Mutating an Antibody Fv Against Thioredoxin

The target is bacterial thioredoxin: MNKSFEDLIRESEQPVLVDFWAEWCGACRMMYPVIRQIAATYKGRLITIKINVDRKPVIATQYQIAGIPTVMLFHRGKVMMRLSGVRSFDALRRELEKHLPLSSV

The starting Fv, with heavy (H:) and light (L:) chains each numbered sequentially, is: VH: QVQLVQSGAEVKKPGASVKLSCKASGYTSTSGLIHWVRQAPGQSLEWLGWITMDYDKKQYSQKFQDRVTITRDTSARTSYMELSSLRSGDTAVYFCARRGSDDPDSSLDYWGKGTLVTVSS VL: DIQMTQSPDSLAVSLGERATINCKSSQSLSLGDTGLNDLAWYQQKPGQPPKVLIYWGSNRASGVPDRFSASGSGTDFTLTISSLQAADVAVYYCHQDLTYPITFGQGTKVEIK

This is the structural model for those sequences.
């Protein structure tokens, strides 16, 4: 709960999916239900968080977020995946499955 | 229930300024955007800009950026829009509007009743 | 800027008949592979602010009667009122907020014939 973003990314046993967005971003609004559905589908296997690039500009700059929406997958401090632009649930799920650990049972 | 309560009608002369207010009431999050939109008599809607209510971001229409100023008083849950150097073409009803929740949702569900600004010599 | 052009400018329809309003955007409003479009339809009655009817191109807003429906994709969009009622006399606007400035069509006035 009190962990910084960097602590979460580095220390989490589960992969962390990050949705970079802002209130003014029309396309980002379409990602909200997609990310919600991903969170529900992968409960217990994936942590999902949203980073508002206007509220957290240092994080956005650190990861070179040039456009939004951008979705990134982190595990143990390593960037596993980066996707720019809107994705459907099926498209995002397909990309996640390429990078999620298969050892969870 | 969220309501956007706007200030009363204004009559101005060319060259003057007008400052309009829009107060959010009801139990809802103040995060998200307040949009300002105007409508000249018999015309379509024209976007002027937006402001965030709980942090410091705004964007103005390029057409109006030299004359419009949008501000907020977060504790009063009020946004203000000021338009300077008024001309007769600025006669319009000025609306404020926002989405129905603080999550990114695609609809502007809540509109103020609008404030008529009349610019006449 | 994305220009939004509606047709017709006005439309007279008998009570109970179908009303059809078209909207074209100067650029695609499609978002990725989602099947969704950043296009909304608003209804405005005299002396009132606009009221949202349709969002994301085809999703009916809460409380909107099912006689209102919308379709289209990319640059071509349609709002349909399947059986016009007296309460539907209004001006209708299409609207995009994919890019700033957000823009509206010029409006379509719907009247009873």
């Amino acid at each position: 709960m009190n962990k910084s973003f960097e602590d979460l990314i580095r220390e989490s046993e589960q992969p962390v999916l990050v949705d970079f967005w802002a209130e003014w971003c029309g396309a980002c609004r379409m990602m909200y239900p997609v990310i919600r559905q991903i969170a529900a589908t992968y409960k217990g296997r994936l942590i999902t968080i949203k980073i508002n690039v206007d509220r957290k500009p240092v994080i956005a700059t650190q990861y070179q977020i040039a456009g939004i929406p951008t979705v990134m997958l982190f595990h143990r401090g390593k960037v596993m995946m980066r996707l720019s632009g809107v994705r459907s649930f099926d498209a995002l799920r397909r990309e996640l499955e390429k990078h999620l650990p298969l050892s969870s049972v | 229930q969220v309501q956007l309560v706007q200030s009363g009608a204004e009559v101005k002369k060319p060259g003057a300024s007008v400052k309009l207010s829009c107060k959010a009431s009801g139990y809802t999050s103040t995060s998200g955007l307040i949009h300002w939109v105007r409508q000249a008599p018999g015309q379509s809607l024209e976007w002027l800009g937006w402001i965030t209510m709980d942090y410091d971001k705004k964007q103005y229409s390029q057409k109006f950026q030299d004359r419009v100023t949008i501000t907020r008083d977060t504790s009063a849950r009020t946004s203000y829009m000021e338009l300077s150097s008024l001309r007769s073409g600025d006669t319009a009803v000025y609306f404020c509007a926002r989405r129905g929740s603080d999550d990114p949702d695609s609809s502007l569900d809540y509109w103020g009743k609008g404030t008529l600004v009349t610019v006449s010599s | 800027d994305i220009q939004m052009t509606q047709s017709p400018d006005s439309l007279a329809v008998s009570l109970g008949e179908r009303a059809t309003i078209n909207c074209k955007s100067s650029q695609s409003l499609s978002l990725g592979d989602t099947g969704l479009n950043d296009l909304a339809w608003y209804q405005q009655k005299p002396g009132q602010p606009p009221k949202v009817l349709i969002y994301w191109g085809s999703n009916r807003a809460s409380g909107v009667p099912d006689r209102f429906s919308a379709s289209g994709s990319g640059t071509d969009f349609t709002l349909t009122i399947s059986s016009l009622q007296a309460a539907d006399v209004a001006v209708y606007y299409c609207h995009q907020d994919l890019t700033y400035p957000i823009t509206f069509g010029q409006g379509t006035k719907v009247e009873i014939k």

The structures and binding effects described here, however plausible, are computed rather than measured.

Round 1 changes D to T at position H:105 and D to L at position L:38. The first aspartate grazes the target's R29, the second its G26 and A27 (unprefixed residues are always the target's). When these mutations enter the starting design, predicted binding improves, and both are kept. H:T105 makes a backbone hydrogen bond to R29, L:L38 rests against G26 and M30, and the H:G32 backbone gains a bond to E23. Leucine probably suits this nonpolar helical patch better than a charge, though the pair shares the credit.

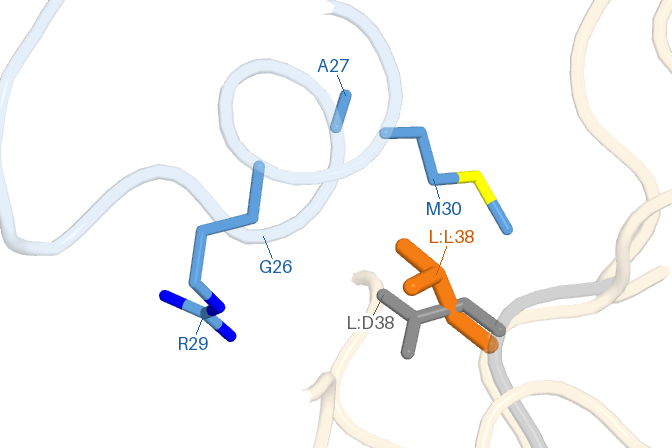
D to L at L:38 beside G26, A27, R29 and M30, with the old side chain gray, the new one orange and the target blue. Throughout, dashed lines are the polar contacts of just the one model drawn; a bond that most other predictions lack is treated as absent in the text.

Round 2 changes S to F at position H:101, which has no steady contact, and L to M at position L:31, which touches A27, M30 and V86. Introducing them raises predicted affinity, and both join the running best. H:F101 finds no lasting partner, L:M31 lies on A27 and M30, and L:L38 reaches A27, while the salt bridge from L:D97 to R29 lapses. Flexible methionine may let the patch settle, but the contacts offer no clear explanation.

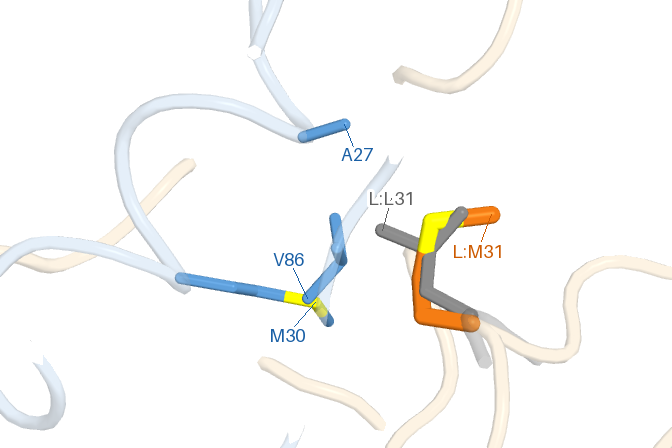
L to M at L:31, with A27, M30 and V86.

Round 3 changes G to D at position H:32, whose backbone bonds to E23, and L to F at position L:38, which covers G26, A27 and M30. The modeled complex is strongly destabilized, and the pair is dropped. H:D32 loses the bond and sets an acid near E23, while L:F38 keeps leucine's partners. Repulsion, crowding by the ring, or both may be responsible.

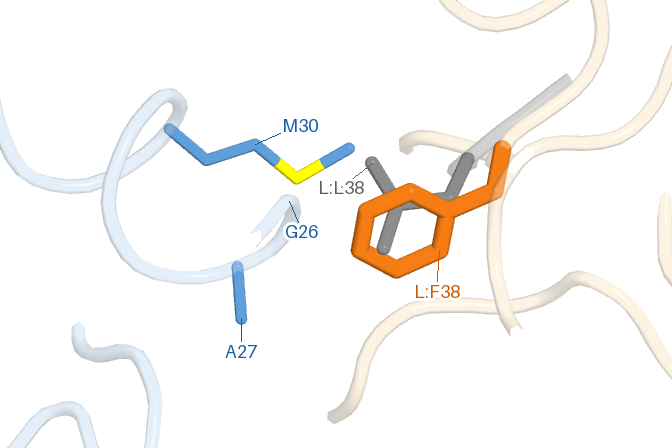
L to F at L:38, with G26, A27 and M30.

Round 4 changes S to E at position H:31, which brushes E23 and R55. Grafting it onto the running best leaves the predicted grip about the same, so serine stays. The glutamate sits near the like-charged E23, apparently at little cost, perhaps because water screens this edge.

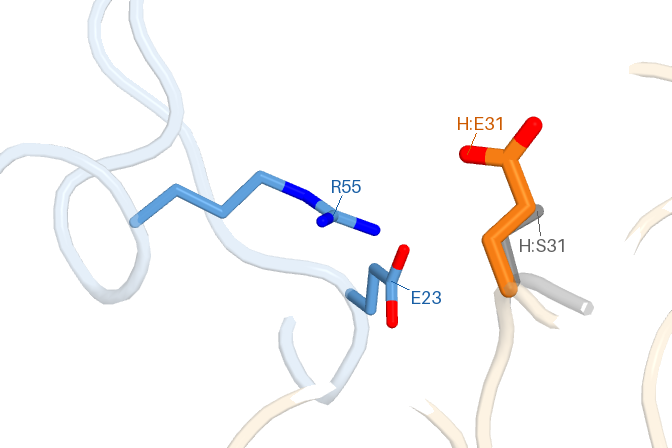
S to E at H:31, with E23 and R55.

Round 5 changes Y to H at position H:55, which lies against D54 and R55, and G to I at position L:32, which skims V86. In this binder they severely impair predicted binding and are discarded. Histidine only grazes E23 and D54, isoleucine finds no steady partner, and the hydrogen bonds from H:G32 to E23 and L:D33 to S88 disappear. The smaller ring may cover too little, and replacing glycine may distort the light-chain loop.

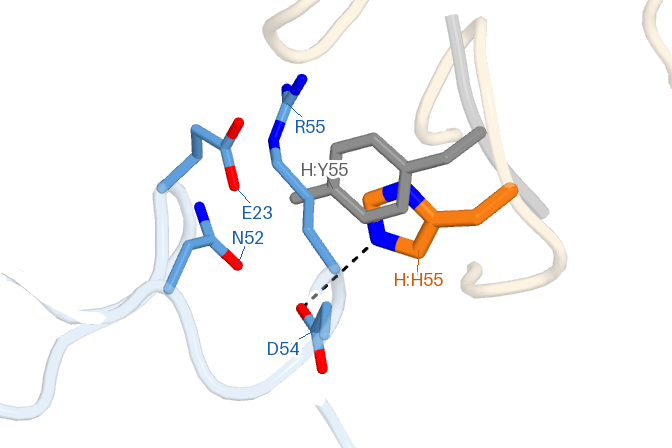
Y to H at H:55, with E23, N52, D54 and R55.

Round 6 changes W to F at position H:50, which contacts W24, and D to Y at position L:33, which hydrogen-bonds to S88 and its backbone. The pair is expected to lower affinity sharply and is not kept. H:F50 still meets W24, but L:Y33 leans on V86 and R87 without the S88 bonds, and H:G32 loses its bond too. Nonpolar contact may be a poor substitute for that polar anchor, although the smaller ring could also contribute.

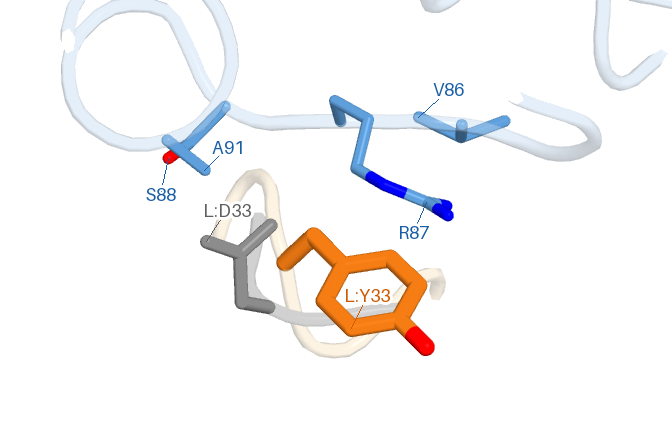
D to Y at L:33, with V86, R87, S88 and A91.

Round 7 changes P to W at position H:104, which rests on Y32, and again L to F at position L:38, over G26, A27 and M30. When they enter the running best, predicted binding declines steeply, and neither is retained. Tryptophan shifts to P33, and phenylalanine holds only A27. Both rings may be too bulky here; L:F38 has now featured in two large losses, though never alone.

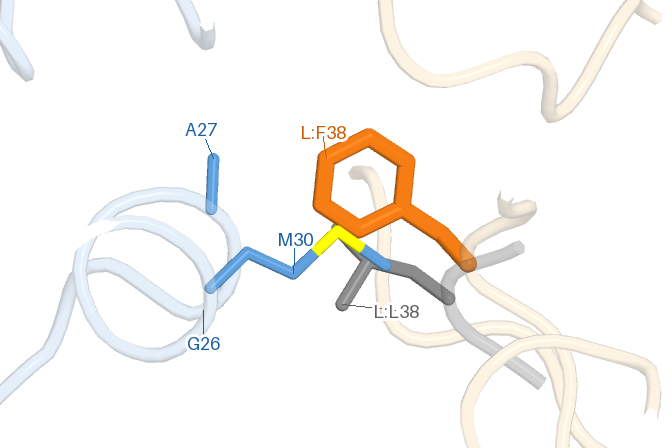
L to F at L:38, shown against G26, A27 and M30.

Round 8 changes S to L at position H:106, lightly touching G26 and R29, and D to Q at position L:97, lightly touching G26. Introducing them lowers predicted affinity, so the running best stands. Leucine makes no stable contact, glutamine remains marginal, and H:G32 loses its bond to E23. Removing an acid that sometimes pairs with R29 may add to the cost.

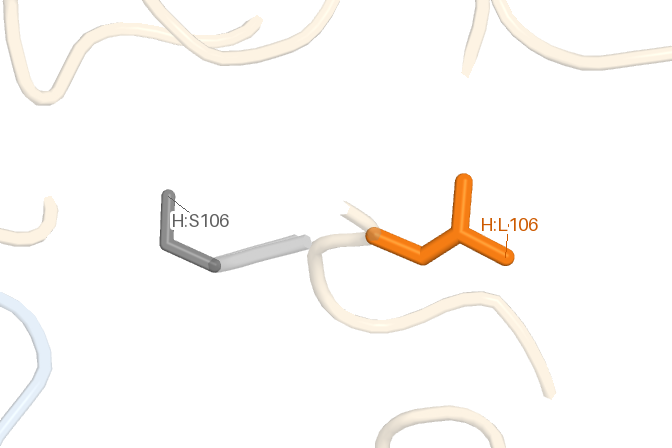
S to L at H:106, with the old binder laid onto the new pose and no target residue near enough to draw.

Round 9 changes N to S at position L:37, at the fringe of M30. The modeled complex is stabilized, and the mutation is carried forward. Serine touches M30 just as lightly, so the contacts do not explain the gain. A smaller residue might ease the loop between L:L36 and L:L38.

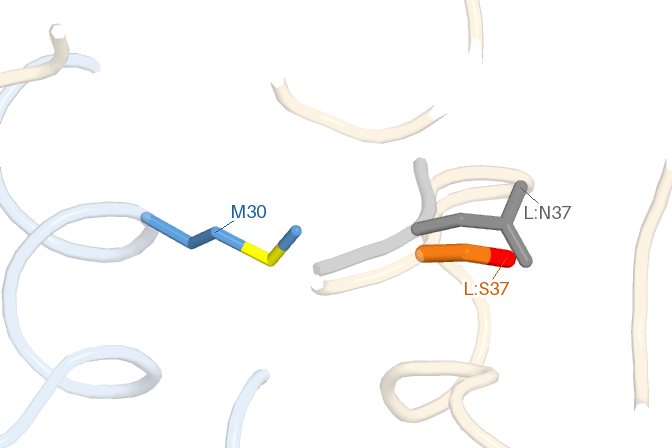
N to S at L:37, with M30.

Round 10 changes T to S at position H:105, now only grazing R29, and Y to N at position L:100, which lies against W24 and bonds to its backbone. Grafting them on loosens the predicted grip, and both are set aside. Serine still grazes R29, but asparagine loses hold of W24. The missing tyrosine, which offers both a ring and a hydroxyl, is the likelier cause.

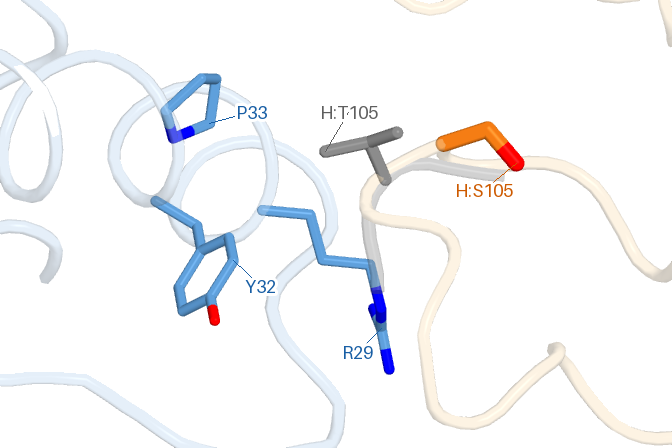
T to S at H:105, with R29, Y32 and P33.

Round 11 changes L to S at position L:38, removing the leucine over G26, A27 and M30. In this binder it greatly impairs predicted binding, so leucine stays. Serine keeps no steady contact with the patch. This lone mutation shows that the position matters, and together with the aspartate and phenylalanine variants it suggests a need for a medium-sized hydrophobic side chain.

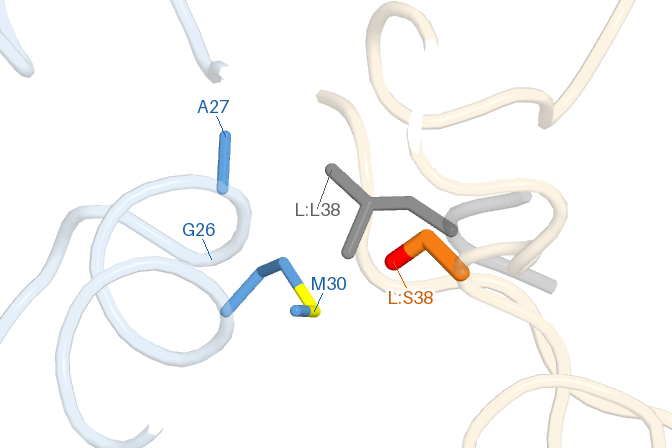
L to S at L:38, with G26, A27 and M30.

Round 12 changes T to N at position L:34, next to S88, and W to Y at position L:56, spanning M30 and P33. The pair is expected to lower affinity and is left behind. Asparagine bonds to the M30 backbone and touches V34, and tyrosine bonds to the R29 backbone. However, L:L36 leaves M30, L:L38 leaves A27, and L:D33 loses its bond to the S88 backbone. The new hydrogen bonds apparently cannot repay the disturbed packing.

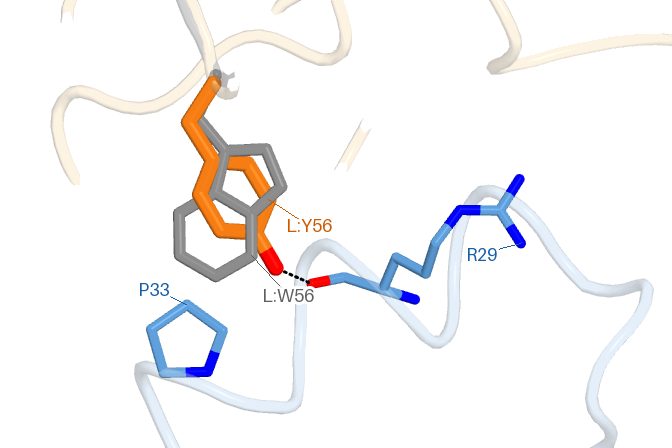
W to Y at L:56, with R29 and P33, the old binder laid onto the new pose.

Round 13 changes G to Y at position L:32 and D to F at position L:97, which lie at the margins of V86 and G26 respectively. When they enter the running best, predicted binding falls markedly, and they are dropped. Neither ring gains a firm contact, and L:W56 loses P33. As in earlier rounds, the loop may need its glycine or R29 its nearby acid, but neither effect is isolated.

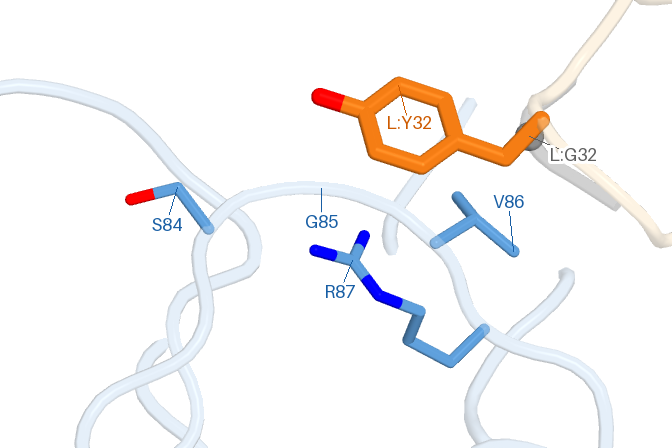
G to Y at L:32, with S84, G85, V86 and R87.

Round 14 changes L to G at position H:33, which contacts E23 and W24, and K to W at position H:57, which forms a salt bridge with the target's D54. Introducing them lowers predicted affinity drastically, and both are rejected. The variant cannot be placed reliably on the target, so its contacts are unknown. Losing hydrophobic cover and a charge pair together is a plausible cause.

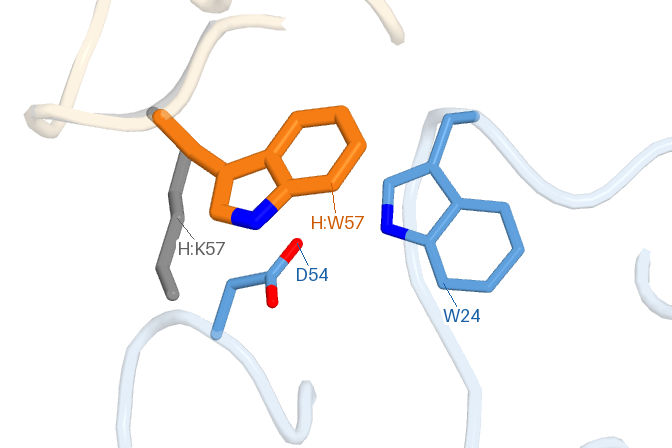
K to W at H:57, with W24 and D54, the variant laid onto the earlier design's pose.

Round 15 changes T to W at position H:105, in slight contact with R29. The modeled complex is essentially unaffected, and threonine stays. Tryptophan lies against R29, and L:D97 regains its salt bridge to that arginine. The site seems to have room for bulk, but added contacts need not bring a net gain.

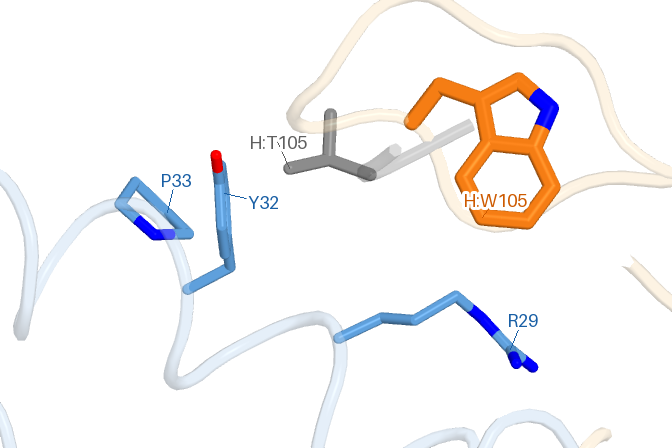
T to W at H:105, with R29, Y32 and P33.

Round 16 changes Y to F at position H:55, which touches E23, D54 and R55. Grafting it on leaves the predicted grip about unchanged, and tyrosine is retained. Phenylalanine gives up E23 but keeps D54 and R55. The hydroxyl therefore looks dispensable, and the six-membered ring probably does the work.

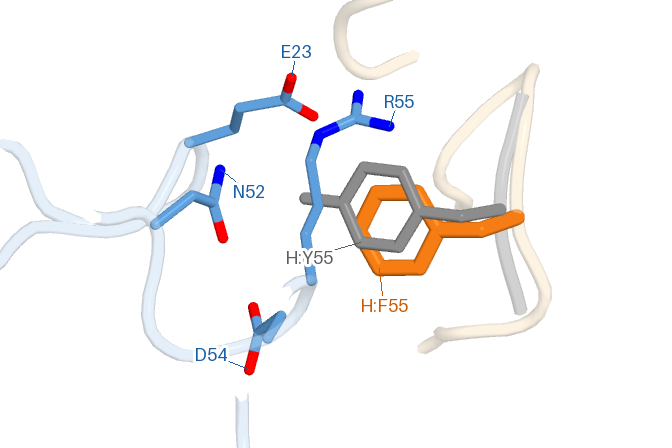
Y to F at H:55, with E23, N52, D54 and R55.

Round 17 changes L to I at position L:36, which sits against M30. In this binder it badly impairs predicted binding and is not adopted. Isoleucine still meets M30, while L:D33 loses its close packing with S88. That small change hardly explains so large a loss, though branching nearer the backbone may strain the loop.

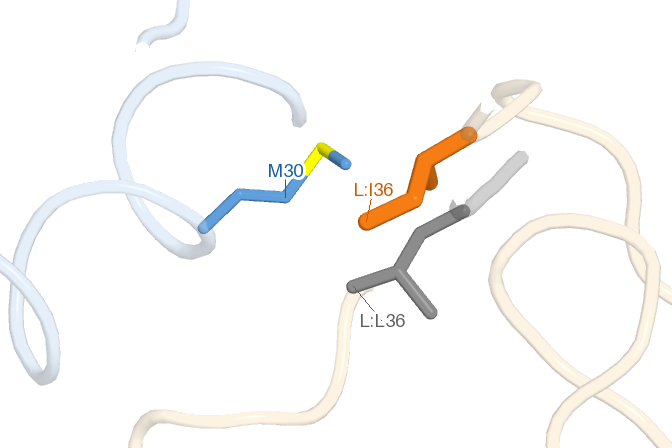
L to I at L:36, with M30.

The best design overall comes from round 9 and carries H:F101, H:T105, L:M31, L:S37 and L:L38. It has a confidently modeled interface and is predicted to bind far better than the start.

Its sequence is: VH: QVQLVQSGAEVKKPGASVKLSCKASGYTSTSGLIHWVRQAPGQSLEWLGWITMDYDKKQYSQKFQDRVTITRDTSARTSYMELSSLRSGDTAVYFCARRGFDDPTSSLDYWGKGTLVTVSS VL: DIQMTQSPDSLAVSLGERATINCKSSQSLSMGDTGLSLLAWYQQKPGQPPKVLIYWGSNRASGVPDRFSASGSGTDFTLTISSLQAADVAVYYCHQDLTYPITFGQGTKVEIK

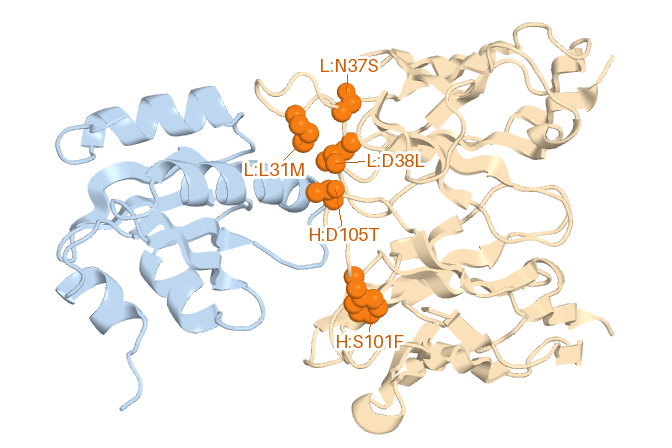
The whole final complex, with the target pale blue, the binder pale orange and the side chains that differ from the start as orange spheres.

The predictions favor close hydrophobic cover of the target's helix at G26, A27, M30 and P33. The clearest requirements are leucine at L:38 and L:36, with serine preferred to asparagine between them; L:M31 and L:W56 complete the cover. Evidence from paired mutations also supports surrounding W24 with H:L33, H:W50 and L:Y100, keeping H:P104 on Y32, and preserving the hydrogen bonds from L:D33 to S88 and from the H:G32 backbone to E23. At the target's D54 and R55, the favored arrangement is tyrosine or phenylalanine at H:55, flanked by the complementary charges of H:K57 and H:D54.

H:31 and H:105 tolerate the single mutations tried without a predicted benefit. The changes to avoid are a small polar residue at L:38, isoleucine at L:36 and, less certainly, a large ring at L:38 or H:104, replacement of either chain's G32, removal of the acid at L:97, and hydrogen bonds gained at the expense of packing on M30.